# Side-chain substitutions in a minibinder against a rubrerythrin-like protein

The target was a rubrerythrin diiron-binding domain-containing protein from a Bacillota bacterium, possibly a single domain of it. The binder was a 94-residue minibinder. All structures and binding changes described here were computational predictions, not experimental observations.

Target sequence: MSQWHDYFKELAHKILGYITDETVASLYYQQLAILAPSREDREILAQLATDEARHAANFREVYRQITGQEARRSPTSPPKNLSYQQAIRQRILAESNDFMKYGDDFLTAPDMYLRSLFYKTGASEAQHGMSLSLLLCKPQENLRESKK

Starting binder sequence: MNFFDLSIEEKKKLAKYLYRELKRVQRVVRRKYKKTKNPEQKEIFKNMDDQASFILSVAEDSISNSFFEALFLHLLFLLQSFIKMIKKELARFR

In silico complex, binder last:
């Protein structure tokens, strides 16, 4: 039995979790976009929701390639009841953790498809963390500069 | 590393150090990019170079302008984690 059989068996289980995490994150960003205090915040959060949905879709494809089966639809959990600012802070931490997690997956992946997927997904999460940090730092000036 | 215990001046010094370290590591990545024949690995190095440039740009703005606590802490985390990841990848080739 090759070491790659065990790798892909473990990866399939991990990917199911990633699909759930990315799907929940996408839904959470959609909810936060509705609660956003400005159009600029809403647009940023909507883009993050789109990115997380794309990550989930990419992970579903990985699951299909590994197992030959469609990933089961995970139950979606409602987003937590945090204030808007508290939710943004928690998402910064979550995105930072995702960057490290996918970075480790990138470092251990055996083929270039998985390596590229994990690196790019992790890089996206790092950029999300920076975007979310800017939402917390933004004064009312962003409303005056929304048109460029 | 525990960034919470550092003073703001210590955090700024660490950010400047990690900024210079990322620039150094980026130069190594660029050299590996030029020498790498495998097109898929070459793309990884290019993506690392692009991400390094993004992080360096954010760091320049944060160091030169007023820091916000959330952005600054995230910046330190990103610099340290990304440098570590690149160094581990580079070790696979030497």
């Amino acid at each position: 039995m090759s070491q790659w059989h065990d790798y892909f068996k473990e990866l399939a289980h991990k990917i199911l979790g990633y699909i759930t995490d990315e799907t929940v994150a996408s839904l959470y960003y959609q909810q936060l976009a509705i609660l956003a205090p400005s159009r600029e915040d809403r647009e940023i959060l909507a883009q993050l929701a789109t990115d997380e949905a794309r990550h989930a879709a990419n992970f579903r494809e990985v699951y299909r390639q590994i197992t030959g089966q469609e990933a089961r639809r995970s139950p979606t959990s409602p987003p937590k009841n945090l204030s808007y600012q508290q939710a943004i802070r928690q998402r910064i931490l979550a995105e930072s953790n995702d960057f490290m997690k996918y970075g480790d997956d990138f470092l251990t992946a055996p083929d270039m498809y998985l390596r590229s997927l994990f690196y790019k997904t992790g890089a996206s999460e790092a950029q999300h963390g920076m975007s979310l940090s800017l939402l917390l730092c933004k004064p009312q000036e962003n409303l005056r500069e929304s048109k460029k | 590393m525990n960034f919470f215990d550092l003073s703001i001046e210590e955090k700024k010094k660490l950010a400047k150090y990690l900024y210079r370290e990322l620039k150094r590591v980026q130069r190594v990545v660029r050299r590996k990019y030029k020498k790498t024949k495998n097109p898929e690995q070459k793309e990884i190095f290019k993506n690392m170079d692009d991400q390094a440039s993004f992080i360096l740009s954010v760091a320049e703005d944060s160091i030169s302008n007023s820091f916000f606590e959330a952005l600054f802490l995230h910046l330190l985390f990103l610099l340290q984690s990304f440098i570590k990841m690149i160094k581990k990848e580079l070790a696979r080739f030497r």

The site was a largely helical surface running from target Ile92 to Cys137. It included a hydrophobic patch around Phe99, Phe106, Leu107 and Tyr119, a second around Met130, and polar residues such as Arg115 and Gln127. The binder covered it with its second and third helices. Each step applied substitutions to the running best, initially the starting design, and was judged against it.

## Step 1: N47I, Q51E, L71M and F82H

Together, N47I, Q51E, L71M and F82H appeared strongly detrimental to predicted binding. Binder Ile47 lacked the backbone hydrogen bond that Asn47 had made to target Tyr119, and Glu51 lost the hydrogen bond to target Gln127. Binder Met71 kept target Ser133 but not Met130 or Cys137, while the more polar His82 exchanged packing against target Tyr119 for a hydrogen bond. No single loss could be blamed, and the variant was dropped.

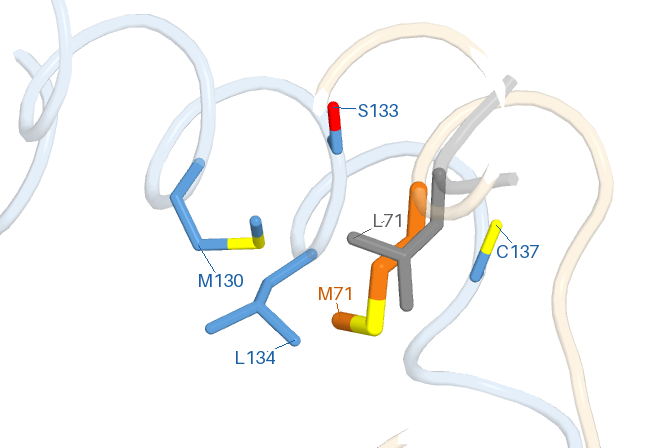
L71M, with the old side chain in gray, the new one in orange, and target Met130, Ser133, Leu134 and Cys137 in blue. These views use one predicted model apiece and draw its polar contacts as dashes; only those that persist from model to model count as bonds in the text.

## Step 2: E40R, F68Y, L71I and L78K

Should the binder carry E40R, F68Y, L71I and L78K, its affinity was predicted to fall steeply. No reliable binding arrangement emerged, so the new contacts were unknown. Binder Leu78 had lain against target Phe99, Ala126 and Met130, where a charged lysine would plausibly be costly, but the other substitutions could also have contributed. None was kept.

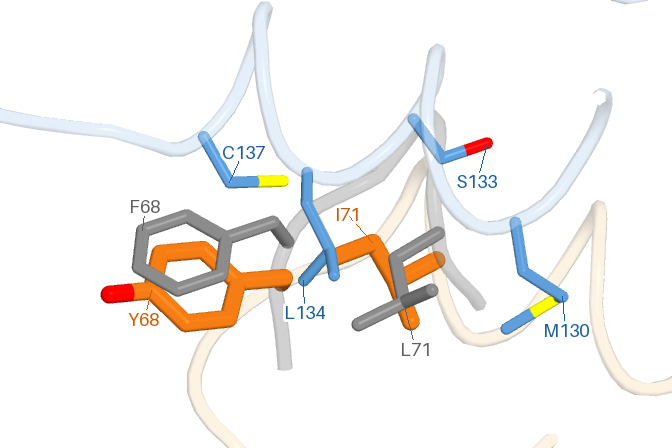
L71I and F68Y, with the variant laid onto the earlier design's pose, beside target Met130, Ser133, Leu134 and Cys137.

## Step 3: F68Q

The F68Q variant gave roughly unchanged predicted affinity. Binder Gln68 rested against target Cys137 as Phe68 had, suggesting that this peripheral contact did not need an aromatic ring. The starting design remained the running best.

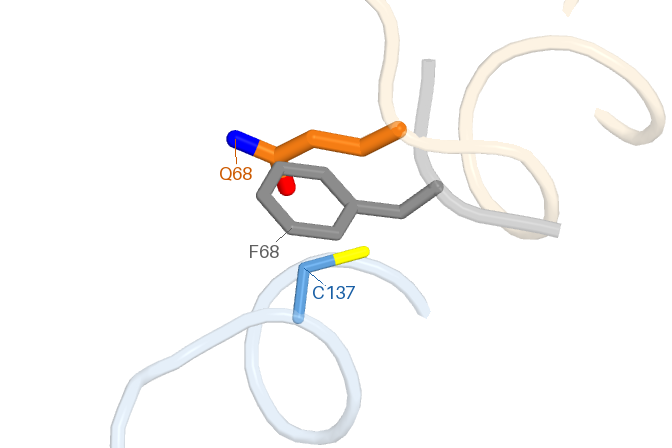
F68Q beside target Cys137.

## Step 4: E89D

With E89D included, the binder was expected to outbind the running best. Binder Asp89, one methylene shorter than glutamate, preserved both the salt bridge to target Arg115 and the contact with Phe106. Elsewhere, binder Ile44 reached target Arg115, Met48 gained a backbone hydrogen bond to target Tyr119, and Phe77 met target Phe99, although Phe82 left Tyr119. The shorter acid may have let the helices settle more favorably. E89D was carried forward.

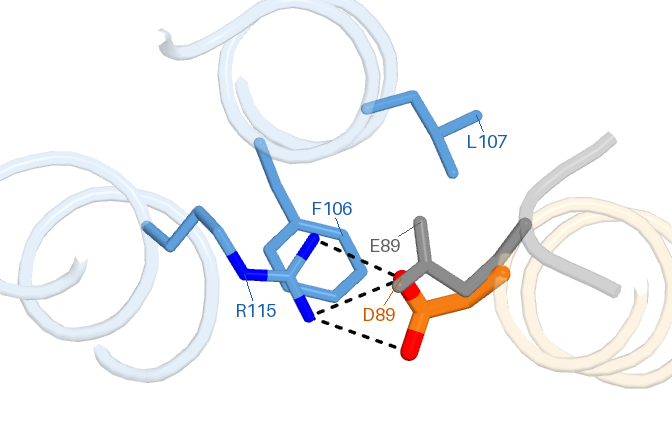
E89D with target Phe106, Leu107 and Arg115.

## Step 5: M85I

For M85I, the predicted verdict was strongly destabilizing for binding. Binder Met85 had spanned target Phe106, Leu107 and Tyr119, whereas Ile85 touched Phe99 and Phe106. Binder Phe77 also lost target Phe99. With these neighbors, the shorter, branched side chain apparently could not replace the reach of methionine, which was retained.

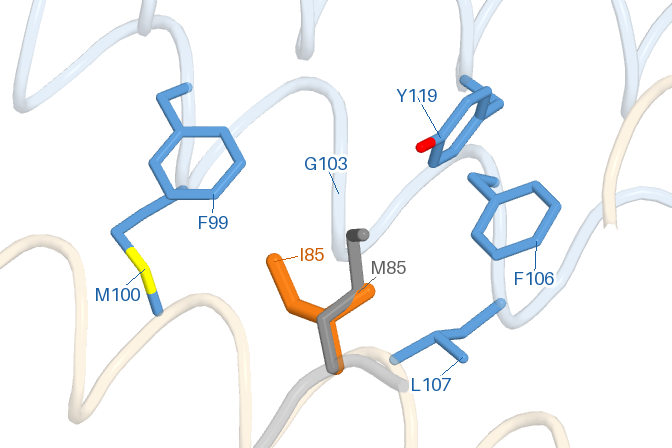
M85I among target Phe99, Met100, Gly103, Phe106, Leu107 and Tyr119.

## Step 6: N38V, N47L, F68R and L75R

The combination of N38V, N47L, F68R and L75R appeared highly unfavorable for modelled binding. Binder Leu47 touched target Tyr119 and Lys120 but lacked the backbone hydrogen bond, and neither Val38 nor Arg68 consistently reached the target. Binder Arg75 hydrogen-bonded to target Ser133, while His74 lost its packing against target Gly129 and Met130. A charge beside this hydrophobic patch may have disturbed it, though that was not tested alone. The set was discarded.

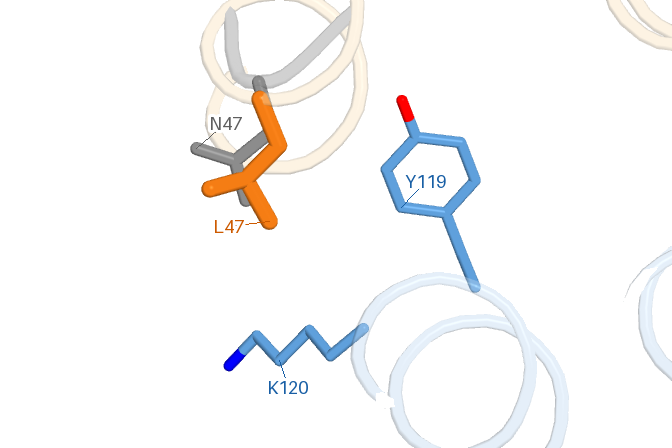
N47L beside target Tyr119 and Lys120.

## Step 7: F4Y

If the binder carried F4Y, its affinity was predicted to hold about steady. Neither residue at this binder loop position made lasting contact with the target, so the added hydroxyl presumably had little to act on. The running best was unchanged.

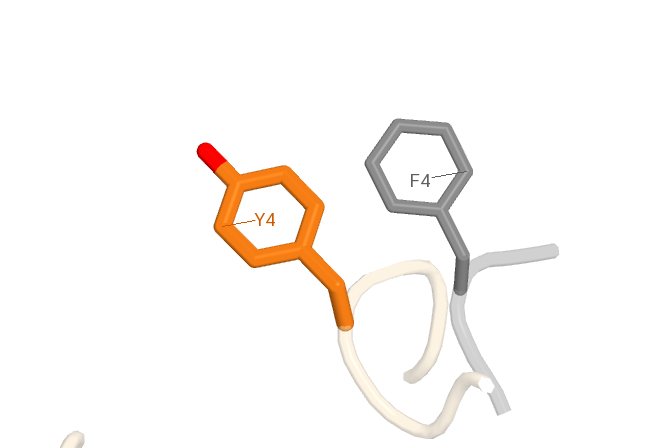
F4Y, with no target residue close enough to be drawn.

## Step 8: A70V

The A70V variant produced a gain in predicted affinity. Binder Ala70 had made no persistent contact, whereas Val70 grazed target Arg89, Ile92 and Leu136. The extra methyl groups may have filled space at the rim, although such light contacts explained the gain only in part. Binder Arg92 lost its contact with target Leu107. A70V joined the running best.

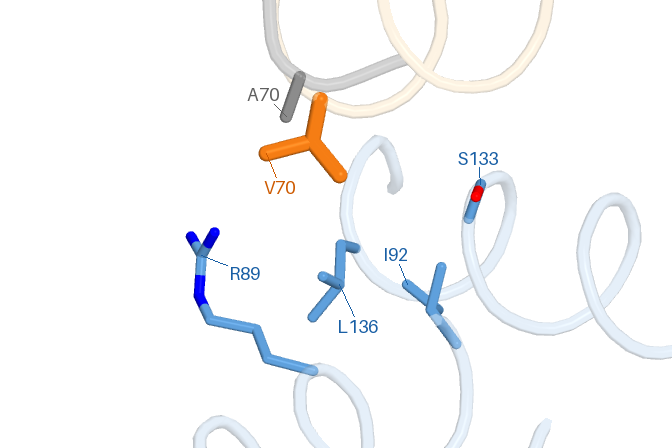
A70V near target Arg89, Ile92, Ser133 and Leu136.

## Step 9: Q51Y

With Q51Y present, the binder was expected to underperform the running best. Binder Gln51 had touched and hydrogen-bonded to target Gln127. Tyr51 instead lay against target Ala126 and Gln127 and bonded to their backbone, while binder Phe54 lost Gln127. The bulky ring may have crowded its neighbor, and it was not adopted.

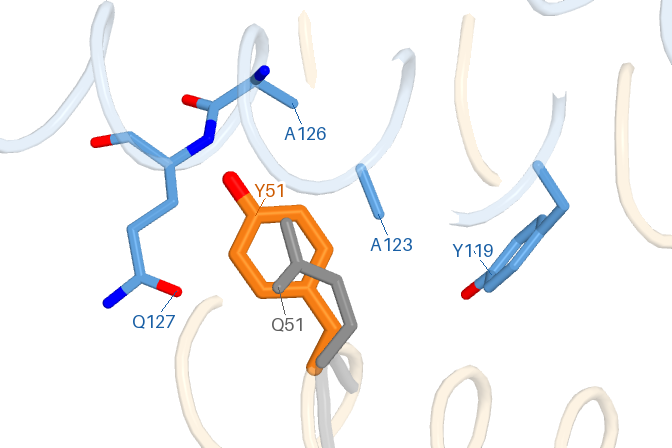
Q51Y with target Tyr119, Ala123, Ala126 and Gln127.

## Step 10: Q51G

Q51G was predicted to be severely destabilizing for binding. The variant could not be placed on the target with confidence. Glycine removed the side chain that had engaged target Gln127, and it also tends to weaken helices, so either effect could have been responsible. Binder Gln51 stayed.

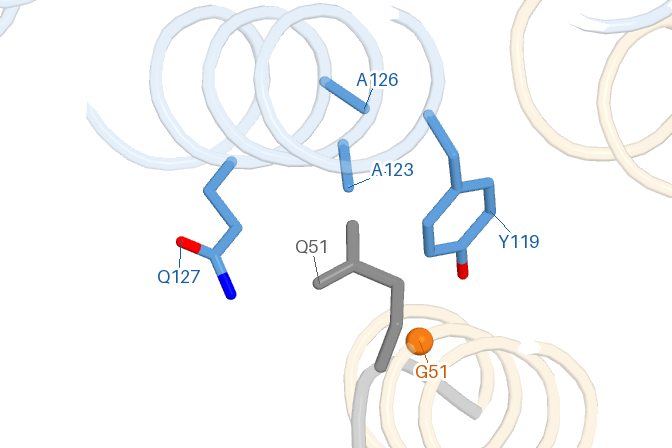
Q51G with target Tyr119, Ala123, Ala126 and Gln127.

## Step 11: H74F

H74F appeared beneficial to predicted binding. Binder Phe74 gave up the histidine's hydrogen bond to the backbone of target Met130, but kept the contacts with Ile92, Gly129 and Met130 and added Ala126. Binder Met85 lost contact with target Phe99. A nonpolar ring probably suited this mostly hydrophobic hollow, where glycine and alanine left room for it. H74F was carried forward.

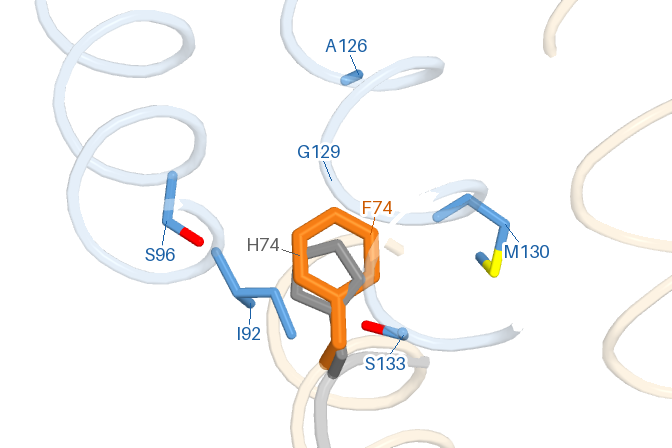
H74F among target Ile92, Ser96, Ala126, Gly129, Met130 and Ser133.

## Step 12: V70T, F74W, S81A and F82M

Were the binder to carry V70T, F74W, S81A and F82M, its computed affinity would drop sharply. No dependable complex was obtained. Binder Trp74 may have been too large for its hollow, but the set also made position 70 more polar and altered Ser81 and Phe82, which both faced target Phe99. The causes could not be separated, and the running best stood.

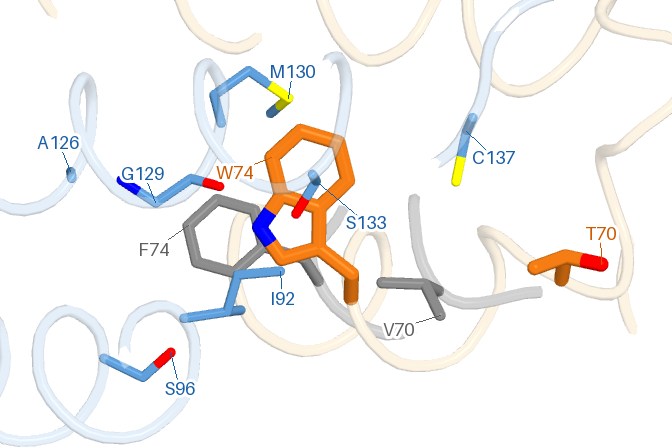
F74W and V70T, with the variant laid onto the earlier design's pose, near target Ile92, Ser96, Ala126, Gly129, Met130, Ser133 and Cys137.

## Step 13: N47Y, F74S, F77S and F82L

The variant with N47Y, F74S, F77S and F82L showed a large loss of predicted affinity. Binder Ser74 only skimmed the hollow, Ser77 no longer reached target Ser96, Phe99 or Met100, and Leu82 merely brushed target Phe99 and Tyr119. Binder Tyr47 touched target Tyr119 and Lys120 without the backbone hydrogen bond. Stripping aromatic surface from the third helix was a likely cause, and nothing was retained.

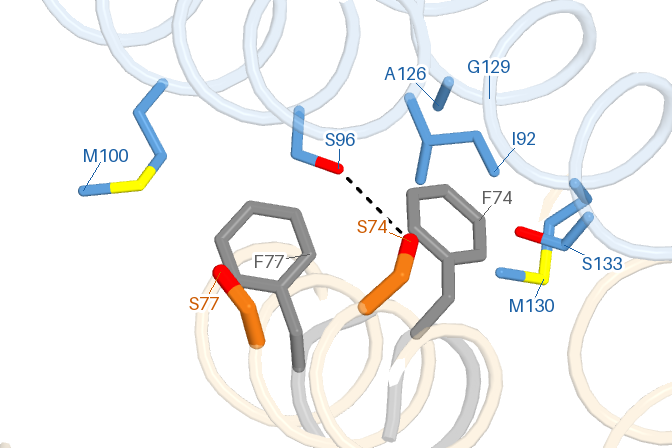
F74S and F77S facing target Ile92, Ser96, Met100, Ala126, Gly129, Met130 and Ser133.

## Step 14: F82Q

As long as F82Q was included, the binder was predicted to fall far short of the running best. Binder Gln82 hydrogen-bonded to target Tyr119 but abandoned Phe99. Binder Asn47 and Met48 lost their backbone hydrogen bonds to that tyrosine, and Met85 shifted from target Leu107 to Phe99. The new polar bond seemed a poor substitute for aromatic packing, and Phe82 was kept.

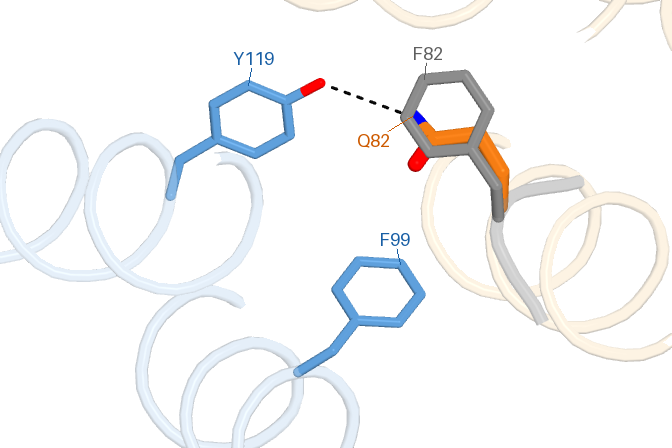
F82Q with target Phe99 and Tyr119.

## Step 15: Q51T

The modelled effect of Q51T on binding was destabilizing. In the running best, binder Gln51 now only lightly touched target Tyr119, Ala123, Ala126 and Gln127. Thr51 formed a hydrogen bond to Tyr119, so the contacts did not readily explain the decline. Threonine's shorter reach or weaker helix preference may have mattered. It was not carried forward.

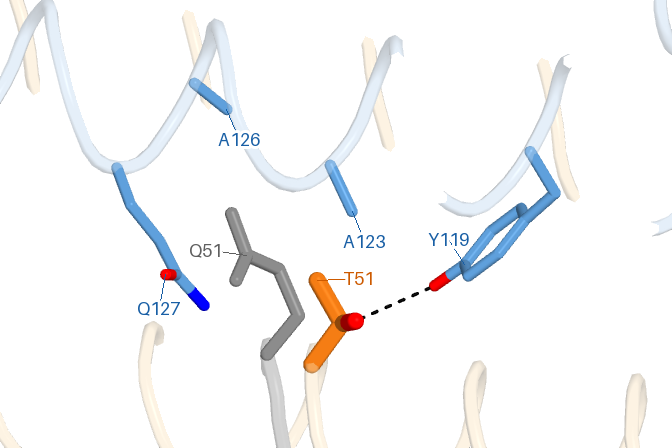
Q51T with target Tyr119, Ala123, Ala126 and Gln127.

## Step 16: N47D, M48I, V58F and M85I

Jointly, N47D, M48I, V58F and M85I appeared favorable for predicted binding. Binder Asp47 preserved the backbone hydrogen bond to target Tyr119, while Ile48 kept only its packing against that residue. The larger Phe58 covered target Leu134 as well as Met130. Binder Leu78 moved from target Phe99 and Ala126 to Met130, and Phe67 replaced Phe68 against target Cys137.

Binder Ile85 touched target Phe99, Phe106 and Leu107, the last of which it had missed in step 5. Its effect may therefore have depended on its neighbors, or the other substitutions may have outweighed its cost. No individual substitution could be credited, and all were adopted.

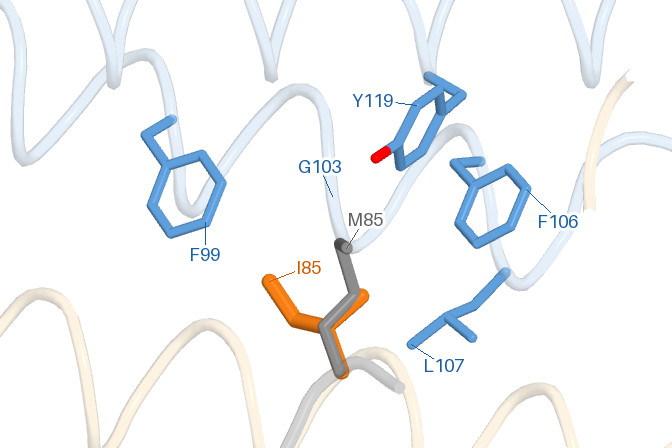
M85I among target Phe99, Gly103, Phe106, Leu107 and Tyr119.

## The resulting design

The best design overall came from step 16 and carried N47D, M48I, V58F, A70V, H74F, M85I and E89D. It was predicted to bind far better than the starting design, with a confidently modelled interface.

Final binder sequence: MNFFDLSIEEKKKLAKYLYRELKRVQRVVRRKYKKTKNPEQKEIFKDIDDQASFILSFAEDSISNSFFEVLFLFLLFLLQSFIKIIKKDLARFR

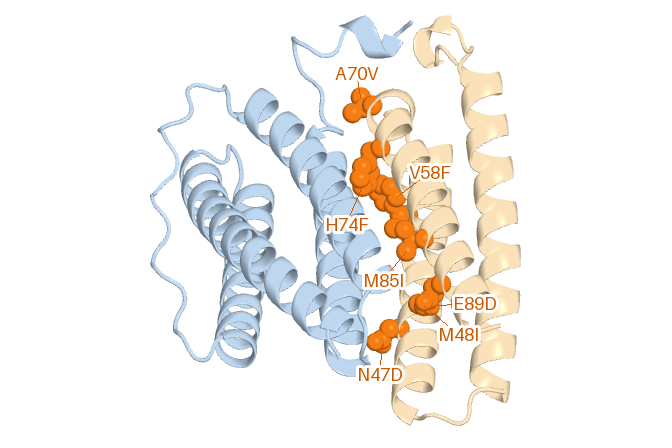
The whole final complex, with the target in pale blue, the binder in pale orange and the side chains that differ from the start as orange spheres.

## What the target wants from a binder

The predictions favored a hydrophobic face on the binder's third helix. Phenylalanine suited position 74, against target Ile92, Gly129 and Met130, and position 82, against target Phe99. Binder Leu71, Phe77 and Leu78 completed this face, with valine preferred to alanine at position 70 on the rim. Position 85 held methionine or, in the final context, isoleucine, each reaching target Phe106 and Leu107.

Among polar residues, the predictions favored aspartate at binder position 89 opposite target Arg115, and glutamine at 51 near target Gln127. The better designs also had asparagine or aspartate at 47 beside target Tyr119, and the last placed Phe58 over target Met130 and Leu134, though neither position was tested alone. Binder positions 4 and 68 tolerated the single substitutions tried.

The predictions argued against glutamine at binder position 82, against glycine, threonine or tyrosine at 51, and against M85I on its own. More tentatively, since the evidence came from combined substitutions, they disfavored charges at 75 or 78, serine at 74 or 77, tryptophan at 74, and bulky hydrophobic residues at 47.